User: The target is a RusA family crossover junction endodeoxyribonuclease from Eubacteriales.

Target sequence: MTIHFTVPGPPFGKQRPQHTKYGHDYTPKETRAYEEFAQKCFFAAAGSSFIPLQGALRIKIFAGYPIPKSISKKRRAAMLAGTELPTKKPDWDNIGKIICDALNGVAYKDDAQISDSTMRKRYIDGPGLVEVWISNL

Starting minibinder sequence: QSESEKIKEYIEALIYVIKYVAQMLKKSKDEKEKEVLKAMIEYYMKKLNKAVKDDSKAKQFADEVEKIKKKVKKKFKKKNQ

The predicted pose of the binder on its target:
Amino acid sequence: MTIHFTVPGPPFGKQRPQHTKYGHDYTPKETRAYEEFAQKCFFAAAGSSFIPLQGALRIKIFAGYPIPKSISKKRRAAMLAGTELPTKKPDWDNIGKIICDALNGVAYKDDAQISDSTMRKRYIDGPGLVEVWISNL
Amino acid sequence: QSESEKIKEYIEALIYVIKYVAQMLKKSKDEKEKEVLKAMIEYYMKKLNKAVKDDSKAKQFADEVEKIKKKVKKKFKKKNQ
């Protein structure tokens, strides 16, 4: 059984809590908002009959980065063709972390169940997005 | 979790996603992005309408769904003047 969902918007990575000048952790608000949104995208795709996945799981994540507006036609063509790849933040591990945390206790009991994973970062023509596939092994 | 609770959660998730994407559409300045976001909203709205229509227990969401339909229509509405 495979569940596929899309999280619209630029890829977002799990941020480390940081102490601000005003003594509060700014990271939790933005991180919690993205995690909640990712959870809702999952539920919208999984449907009303979904039961949390059991056993060993595979997760595949595709992080689509918007092509910048202010680049040469040559670079744009390379990005569309997949010969120029994203080498900027958010980092692959932080993207994976926030998606897996968002689904923890929701799509599966514990992300320790994930025994196989794939992450790809690519430029895309259009709004940024993150595509996620979760399946049993 | 009961069948009724699962249906509620599904409908609430659809509503949440539609509202979130509608805010992204409102902020967008890119016509290609706007086109994709509108298509996503239309896709989720169809799922929401079907879910509410197919289950009599989903009638409790009718008022909220109607409000969302109106908000989405305002963003997509072509003026007839």
């Amino acid at each position: 059984m495979t569940i596929h969902f899309t999280v619209p918007g630029p890829p977002f990575g799990k941020q480390r809590p940081q102490h601000t000048k005003y003594g509060h952790d700014y990271t939790p608000k933005e991180t919690r908002a993205y995690e909640e949104f990712a959870q809702k995208c999952f539920f919208a795709a999984a449907g009303s009959s979904f039961i949390p996945l059991q056993g060993a799981l595979r997760i595949k994540i595709f992080a689509g980065y918007p092509i910048p507006k202010s680049i040469s036609k040559k670079r744009r063509a390379a990005m569309l063709a997949g010969t120029e790849l994203p080498t900027k933040k958010p980092d692959w591990d932080n993207i994976g972390k926030i998606i897996c945390d968002a689904l923890n206790g929701v799509a599966y009991k514990d992300d320790a169940q994930i025994s196989d994973s794939t992450m790809r970062k690519r430029y895309i023509d259009g709004p940024g997005l993150v595509e996620v596939w979760i399946s049993n092994l | 979790q009961s069948e009724s609770e699962k249906i509620k959660e599904y409908i609430e998730a659809l509503i949440y996603v539609i509202k979130y994407v509608a805010q992204m559409l409102k902020k967008s300045k890119d016509e290609k992005e706007k086109e994709v976001l509108k298509a996503m909203i239309e896709y989720y709205m169809k799922k929401l309408n079907k879910a509410v229509k197919d289950d009599s227990k989903a009638k409790q969401f009718a008022d909220e769904v109607e409000k969302i339909k109106k908000k989405v229509k305002k963003k997509f509405k072509k003026k007839n003047q």

Advisor: All structures and binding outcomes here are computed predictions, not experimental measurements.

User: Is a binder carrying p.Tyr10Phe, p.Ala13Gly, p.Tyr20His and p.Lys32Tyr predicted to bind more tightly than the starting design?

Advisor: No, far less tightly, so the starting design remains the incumbent. In its first helix, Tyr10 rests against target Ala44, Gly47 and Ser48, Ala13 against target Lys40 and Phe43, and Tyr20 against target Phe37. In its second, Lys32 forms a salt bridge with target Asp125. The variant cannot be placed reliably on the target. Glycine may weaken the helix, but no single mutation can be blamed.

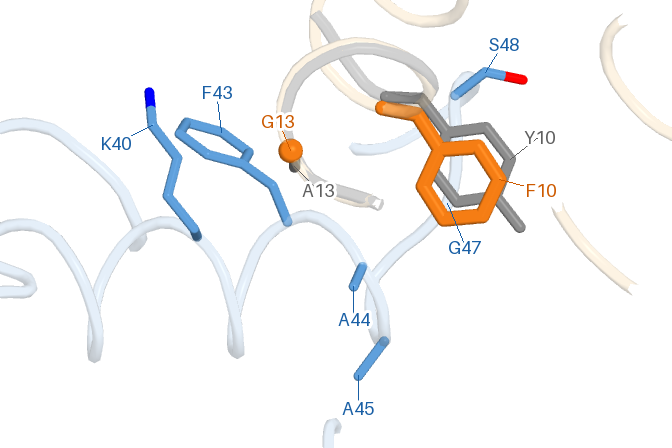
Mutations p.Tyr10Phe and p.Ala13Gly are laid onto the earlier pose, with old side chains gray, new ones orange and target residues, including Lys40, Phe43 and Ala44, blue. Each close-up shows one of several predicted models, with close polar atoms joined by dashes; the text goes by what most predictions agree on, which may be fewer bonds.

User: Does the p.Tyr16Phe variant still hold onto the target as well as before?

Advisor: Yes, about as well in the prediction, and the incumbent stays. Either ring at this first-helix position lies against target Glu36, Phe37 and Lys40, which suggests that the tyrosine hydroxyl adds little.

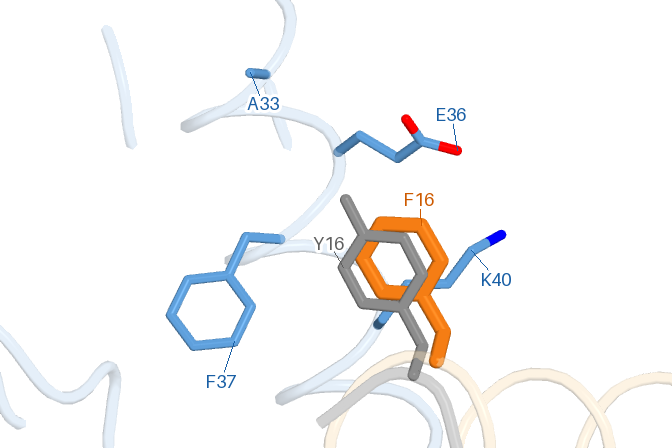
Mutation p.Tyr16Phe is shown with target Glu36, Phe37 and Lys40.

User: Does p.Val36Thr help or hurt?

Advisor: Neither, as modelled, so it is not kept. Val36, in the binder's second helix, touches target Pro127, whereas the similarly sized but more polar threonine finds no steady partner. That hydrophobic contact appears dispensable.

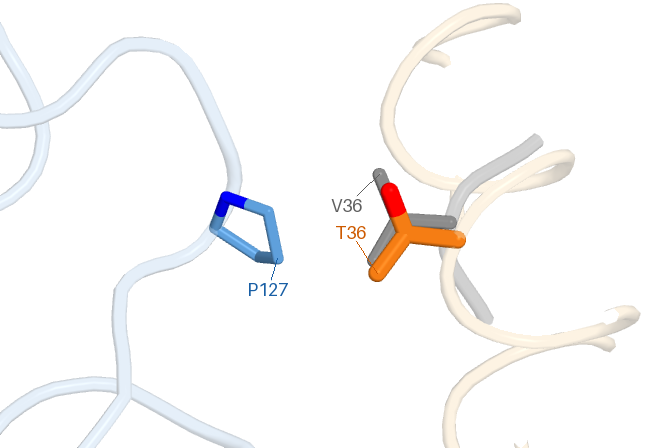
Mutation p.Val36Thr is shown with target Pro127.

User: With p.Lys6Arg, p.Tyr10Phe, p.Ala13Val and p.Leu14Gln, does the design bind less or more avidly than the incumbent?

Advisor: Far less avidly, by prediction. In the incumbent, Lys6 hydrogen-bonds to the backbone of target Phe50, while Tyr10, Ala13 and Leu14 cover the patch around target Phe43 and Ala44. The variant has no dependable bound arrangement. Crowding by valine or added polarity from glutamine could disturb this face of the first helix, but the step does not separate the causes.

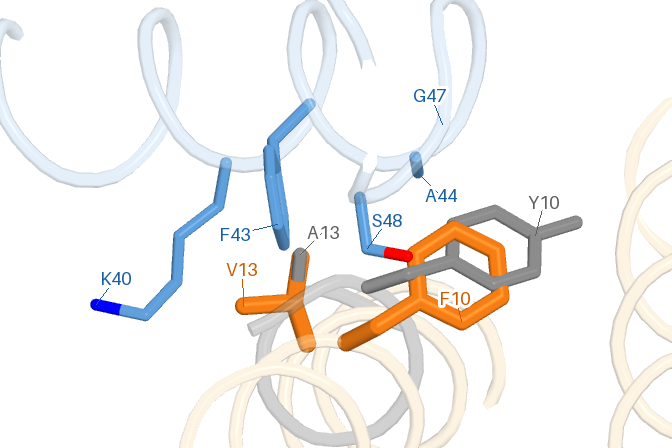
Mutations p.Tyr10Phe and p.Ala13Val appear with target Lys40, Phe43, Ala44 and Ser48.

User: Would p.Glu33Tyr tighten or loosen the grip on the target?

Advisor: It is expected to loosen it. Both residues at this second-helix position touch target Pro127, so the ring gains no new partner. Elsewhere, binder Lys47 loses its hydrogen bond to the backbone of target Ala44, perhaps because the bulkier residue shifts how the helix sits.

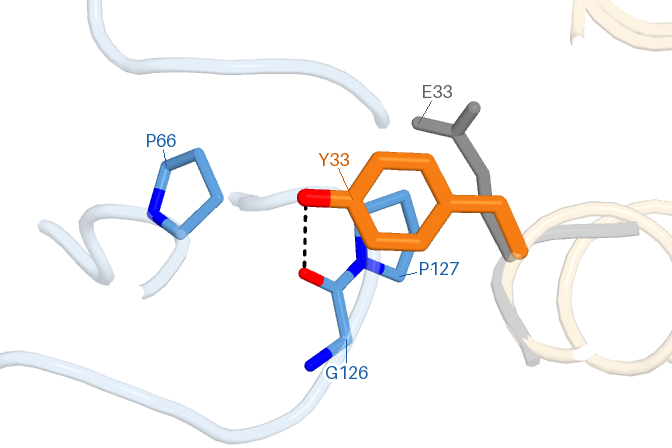
Mutation p.Glu33Tyr appears with target Pro66, Gly126 and Pro127.

User: Can the p.Tyr44Leu variant out-bind the incumbent?

Advisor: No, its predicted binding falls far short. The binder's Tyr44 reaches from the second helix to the target's Ala44. Leucine makes no lasting contact, and binder Glu9 also loses touch with target Phe43. The position seems to need the reach or other features of tyrosine, beyond simple hydrophobicity.

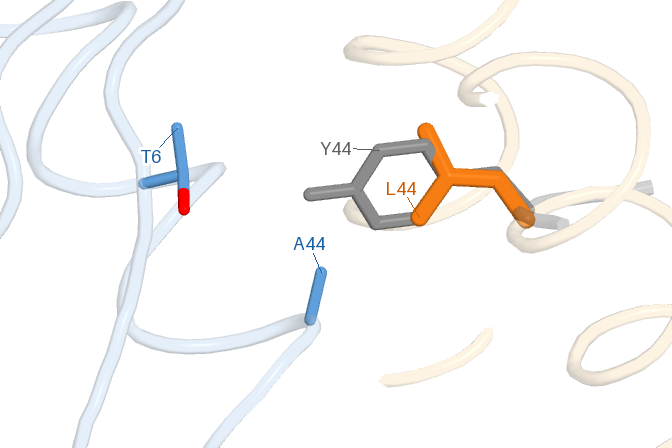
Mutation p.Tyr44Leu is drawn with target Thr6 and Ala44.

User: Does the p.Glu9Arg variant bind more tightly than the incumbent does?

Advisor: Yes, it is predicted to bind more tightly, and it becomes the incumbent. Glutamate at this first-helix position leans on target Phe43. Arginine keeps that contact and adds a hydrogen bond to the backbone of target Phe50. Its longer side chain can donate to a backbone carbonyl, as glutamate's cannot, which may contribute to the gain. An unfavorable approach between binder Lys32 and target Arg76, both positive, also disappears.

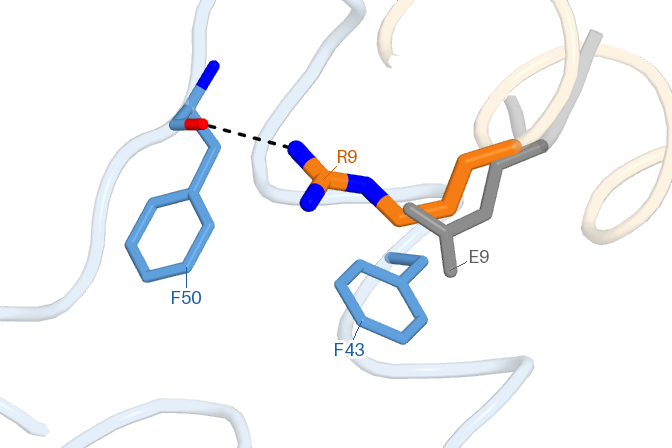
Mutation p.Glu9Arg is drawn with target Phe43 and Phe50.

User: With p.Lys32Pro added, does the binder hold on as well as before?

Advisor: Yes, the computed hold is about the same, and the incumbent keeps Lys32. Proline gives up the salt bridge to target Asp125 and makes no steady contact in its place. That charge pair apparently contributes little, as is common where water competes for both partners.

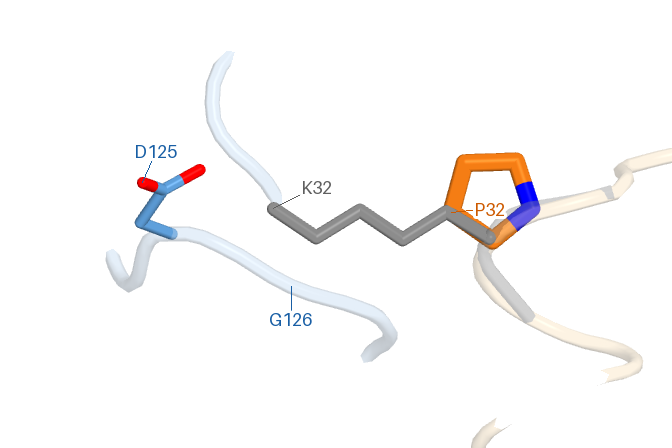
Mutation p.Lys32Pro is shown with target Asp125 and Gly126.

User: Does combining p.Glu3His, p.Arg9Asn, p.Ala13Leu and p.Leu14Met help or hurt?

Advisor: It hurts predicted binding badly. Binder Glu3 has no regular partner to lose, but Arg9, Ala13 and Leu14 all engage the area around target Phe43 and Ala44, and the variant's position on the target becomes uncertain. Asparagine may be too short to replace arginine, or leucine too large for alanine's space, though neither is tested alone.

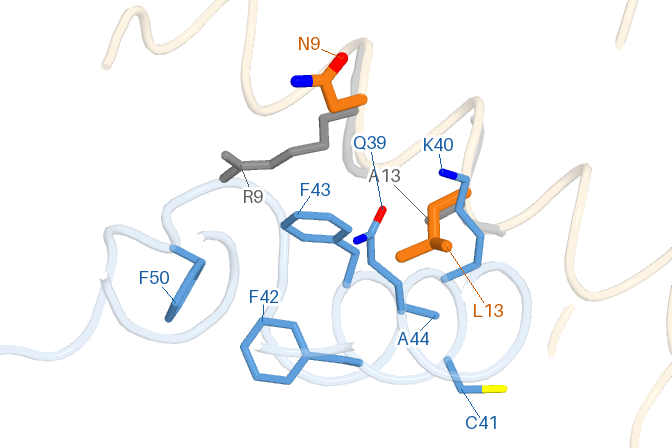
Mutations p.Ala13Leu and p.Arg9Asn are overlaid on the earlier pose with target Lys40, Phe43, Ala44 and Phe50.

User: Does a variant with p.Tyr10Arg, p.Ala13Arg, p.Leu14Asp and p.Tyr20Phe bind less or more avidly than the incumbent?

Advisor: Far less avidly, as modelled. No trustworthy complex emerges. Binder positions 10, 13 and 14 now bring charges to the largely nonpolar patch around target Phe43 and Ala44, while position 20, formerly against target Phe37, loses a hydroxyl. The cost of burying charge is a plausible cause, although the result belongs to the whole set.

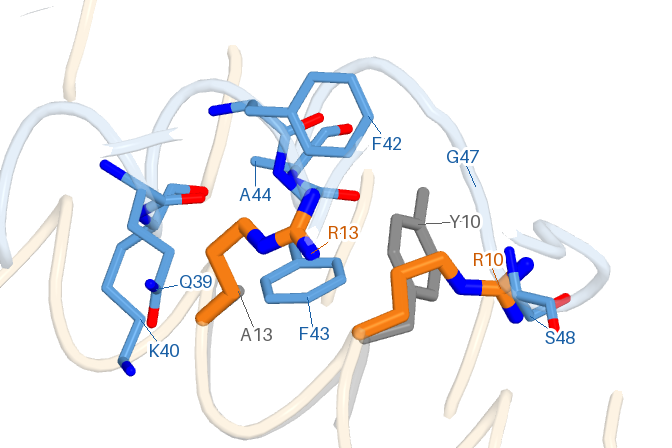
Mutations p.Tyr10Arg and p.Ala13Arg are overlaid on the earlier pose with target Lys40, Phe43, Ala44 and Ser48.

User: Would p.Tyr16Gln tighten or loosen the grip?

Advisor: Likely neither, according to the prediction, so the incumbent stands. Glutamine retains the contact with target Lys40 but not those with Glu36 and Phe37. Binder Val17 and Val21 also leave target Phe37, and binder Arg9 loses its hydrogen bond. New contacts may compensate: binder Ile7 with target Ser48, binder Ala13 with target Ala44, and binder Val21 with target Pro8.

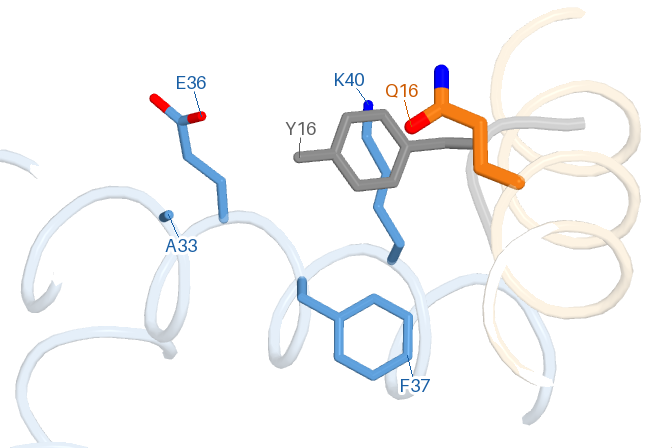
Mutation p.Tyr16Gln appears with target Glu36, Phe37 and Lys40.

User: Can the p.Arg9Ala variant out-bind the incumbent?

Advisor: No, it is predicted to fall short. Alanine reaches neither target Phe43 nor the backbone of target Phe50. Binder Tyr16 gains a hydrogen bond to target Glu36, and binder Met24 meets target Phe37, but these do not appear to cover the loss. This supports a long side chain at position 9.

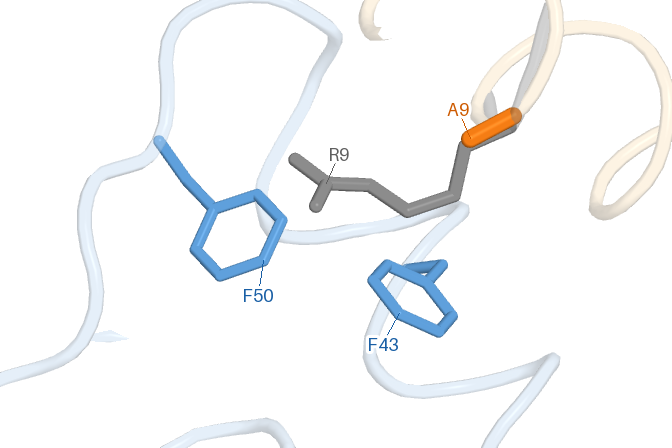
Mutation p.Arg9Ala appears with target Phe43 and Phe50.

User: Does the p.Leu14Phe variant bind more tightly than the incumbent?

Advisor: No, about as tightly in the prediction, so leucine stays. Both side chains rest on target Ala44, and binder Ala13 now touches that residue too. There seems to be room for a larger hydrophobic group here, but no reward for it.

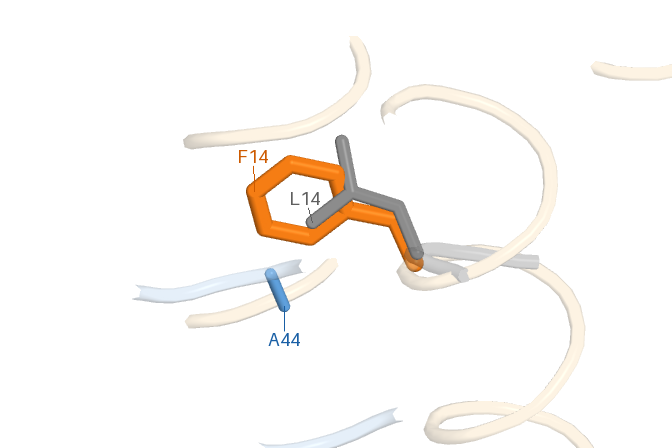
Mutation p.Leu14Phe is drawn with target Ala44.

User: Does the p.Val17Asp variant still hold on as well as before?

Advisor: No, its modelled hold is far weaker. Val17, in the binder's first helix, nestles among target Phe37, Lys40 and Cys41, and with aspartate the binder finds no convincing placement. A carboxylate probably pays heavily for shedding water in this mostly nonpolar spot, even with a lysine nearby, and aspartate is also a poor helix former.

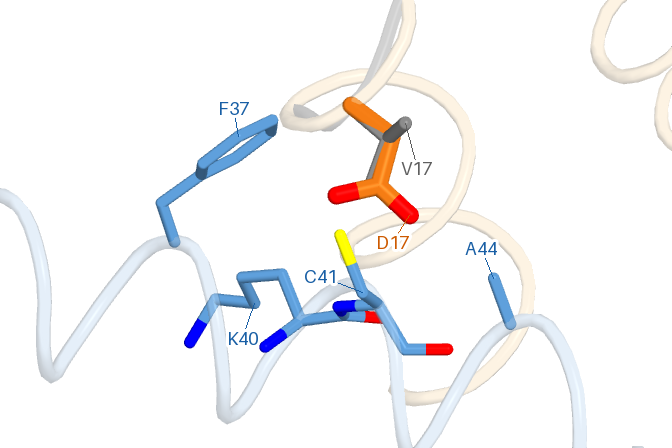
Mutation p.Val17Asp is laid onto the earlier pose with target Phe37, Lys40 and Cys41.

User: Taken together, do p.Tyr10His, p.Tyr20Glu, p.Leu25Ile and p.Ile68Phe help or hurt?

Advisor: They help predicted binding, and all four join Arg9 in the new incumbent. Binder His10 keeps tyrosine's contacts with target Ala44, Gly47 and Ser48 and adds a hydrogen bond to the Ala44 backbone. Binder Glu20 still lies against target Phe37, while positions 25 and 68, in the first and third helices, have no steady target contact before or after.

Binder Lys6 and Ile7 also settle against target Ser48, and binder Ala13 against target Ala44, although binder Arg9 loses its hydrogen bond and Val21 leaves target Phe37. The smaller histidine may let the helix sit closer, but this step cannot credit any one mutation.

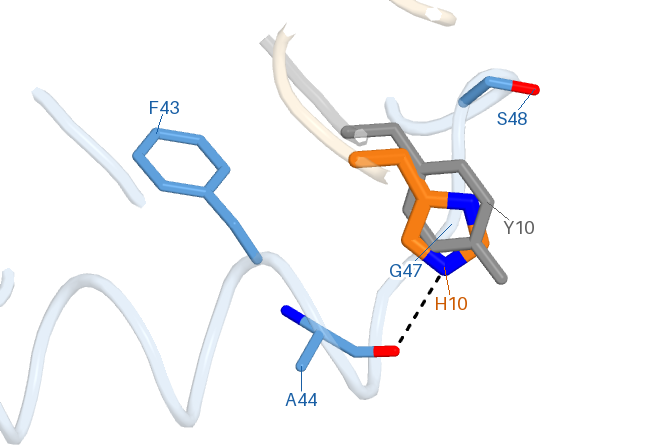
Mutation p.Tyr10His is shown with target Phe43, Ala44, Gly47 and Ser48.

User: On this background, does p.Tyr16Phe make the design bind less or more avidly?

Advisor: It is expected to bind about equally avidly, and it is not carried forward. The ring again keeps its contacts with target Glu36, Phe37 and Lys40. The salt bridge from binder Asp30 to target Lys69 and the contact from binder Lys32 to target Asp125 both lapse without evident cost.

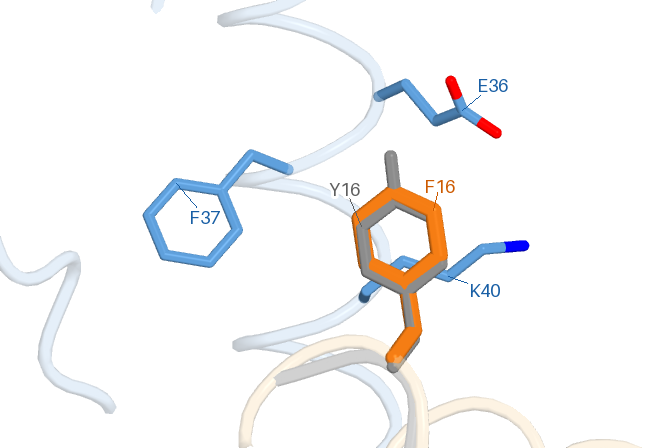
Mutation p.Tyr16Phe is drawn with target Glu36, Phe37 and Lys40.

User: Would p.Arg9Lys, p.Leu14Tyr, p.Glu20Asp and p.Glu33Ser tighten or loosen the grip?

Advisor: They loosen the predicted grip greatly. The incumbent's residues touch target Phe43, Ala44, Phe37 and Pro127, respectively. Three of the replacements are shorter and tyrosine is bulkier, but the variant docks too uncertainly for its contacts to reveal which change matters.

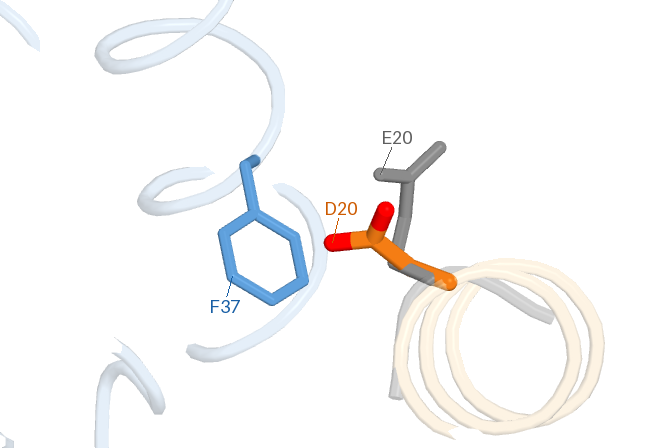
Mutation p.Glu20Asp is overlaid on the earlier pose with target Phe37.

User: Can the p.Gln60Pro variant out-bind the incumbent?

Advisor: No, the two roughly tie in computed binding, so glutamine stays. Neither residue at this third-helix position engages the target, and the only contact lost is between binder Lys32 and target Asp125. Proline can disrupt a helix, so the tie need not mean that the fold is equally stable.

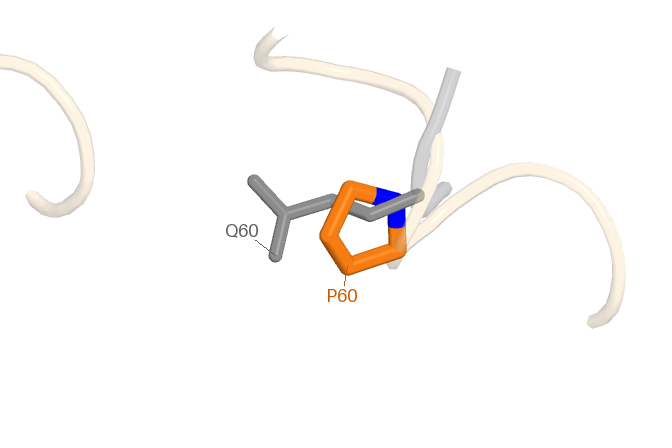
Mutation p.Gln60Pro is shown with no target residue near enough to draw.

User: Which design is best overall?

Advisor: The incumbent carrying p.Glu9Arg, p.Tyr10His, p.Tyr20Glu, p.Leu25Ile and p.Ile68Phe. It is predicted to bind better than the start, with a confidently modelled interface.

Final sequence: QSESEKIKRHIEALIYVIKEVAQMIKKSKDEKEKEVLKAMIEYYMKKLNKAVKDDSKAKQFADEVEKFKKKVKKKFKKKNQ

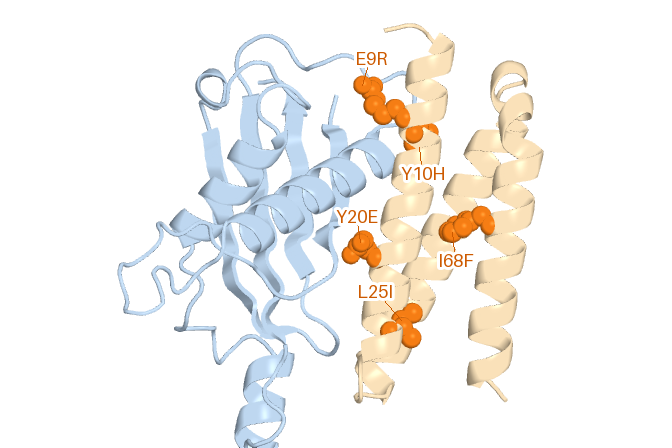
The final complex shows the target in pale blue and the binder in pale orange, with side chains that differ from the start as orange spheres.

User: What does this target want from a binder?

Advisor: The predictions favor a helix that fits closely along target Phe37, Lys40, Cys41, Phe43 and Ala44. On the binder, that suggests a nonpolar residue such as valine at 17, leucine or phenylalanine at 14, and probably a small alanine at 13, though that position only changes alongside others. Arginine at 9 does better than glutamate or alanine beside target Phe43, even if its hydrogen bond does not persist. Histidine at 10 and glutamate at 20 are favored as part of a group. In the second helix, Tyr44 is worth keeping, and in the final design it hydrogen-bonds to the backbone of target Thr6.

Binder positions 16, 32, 36 and 60 tolerate the single substitutions tried, with no predicted gain. The predictions argue against aspartate at 17, leucine at 44 and tyrosine at 33, and for caution in changing several target-facing residues at once, especially when that brings bulk or charge to positions 13 and 14.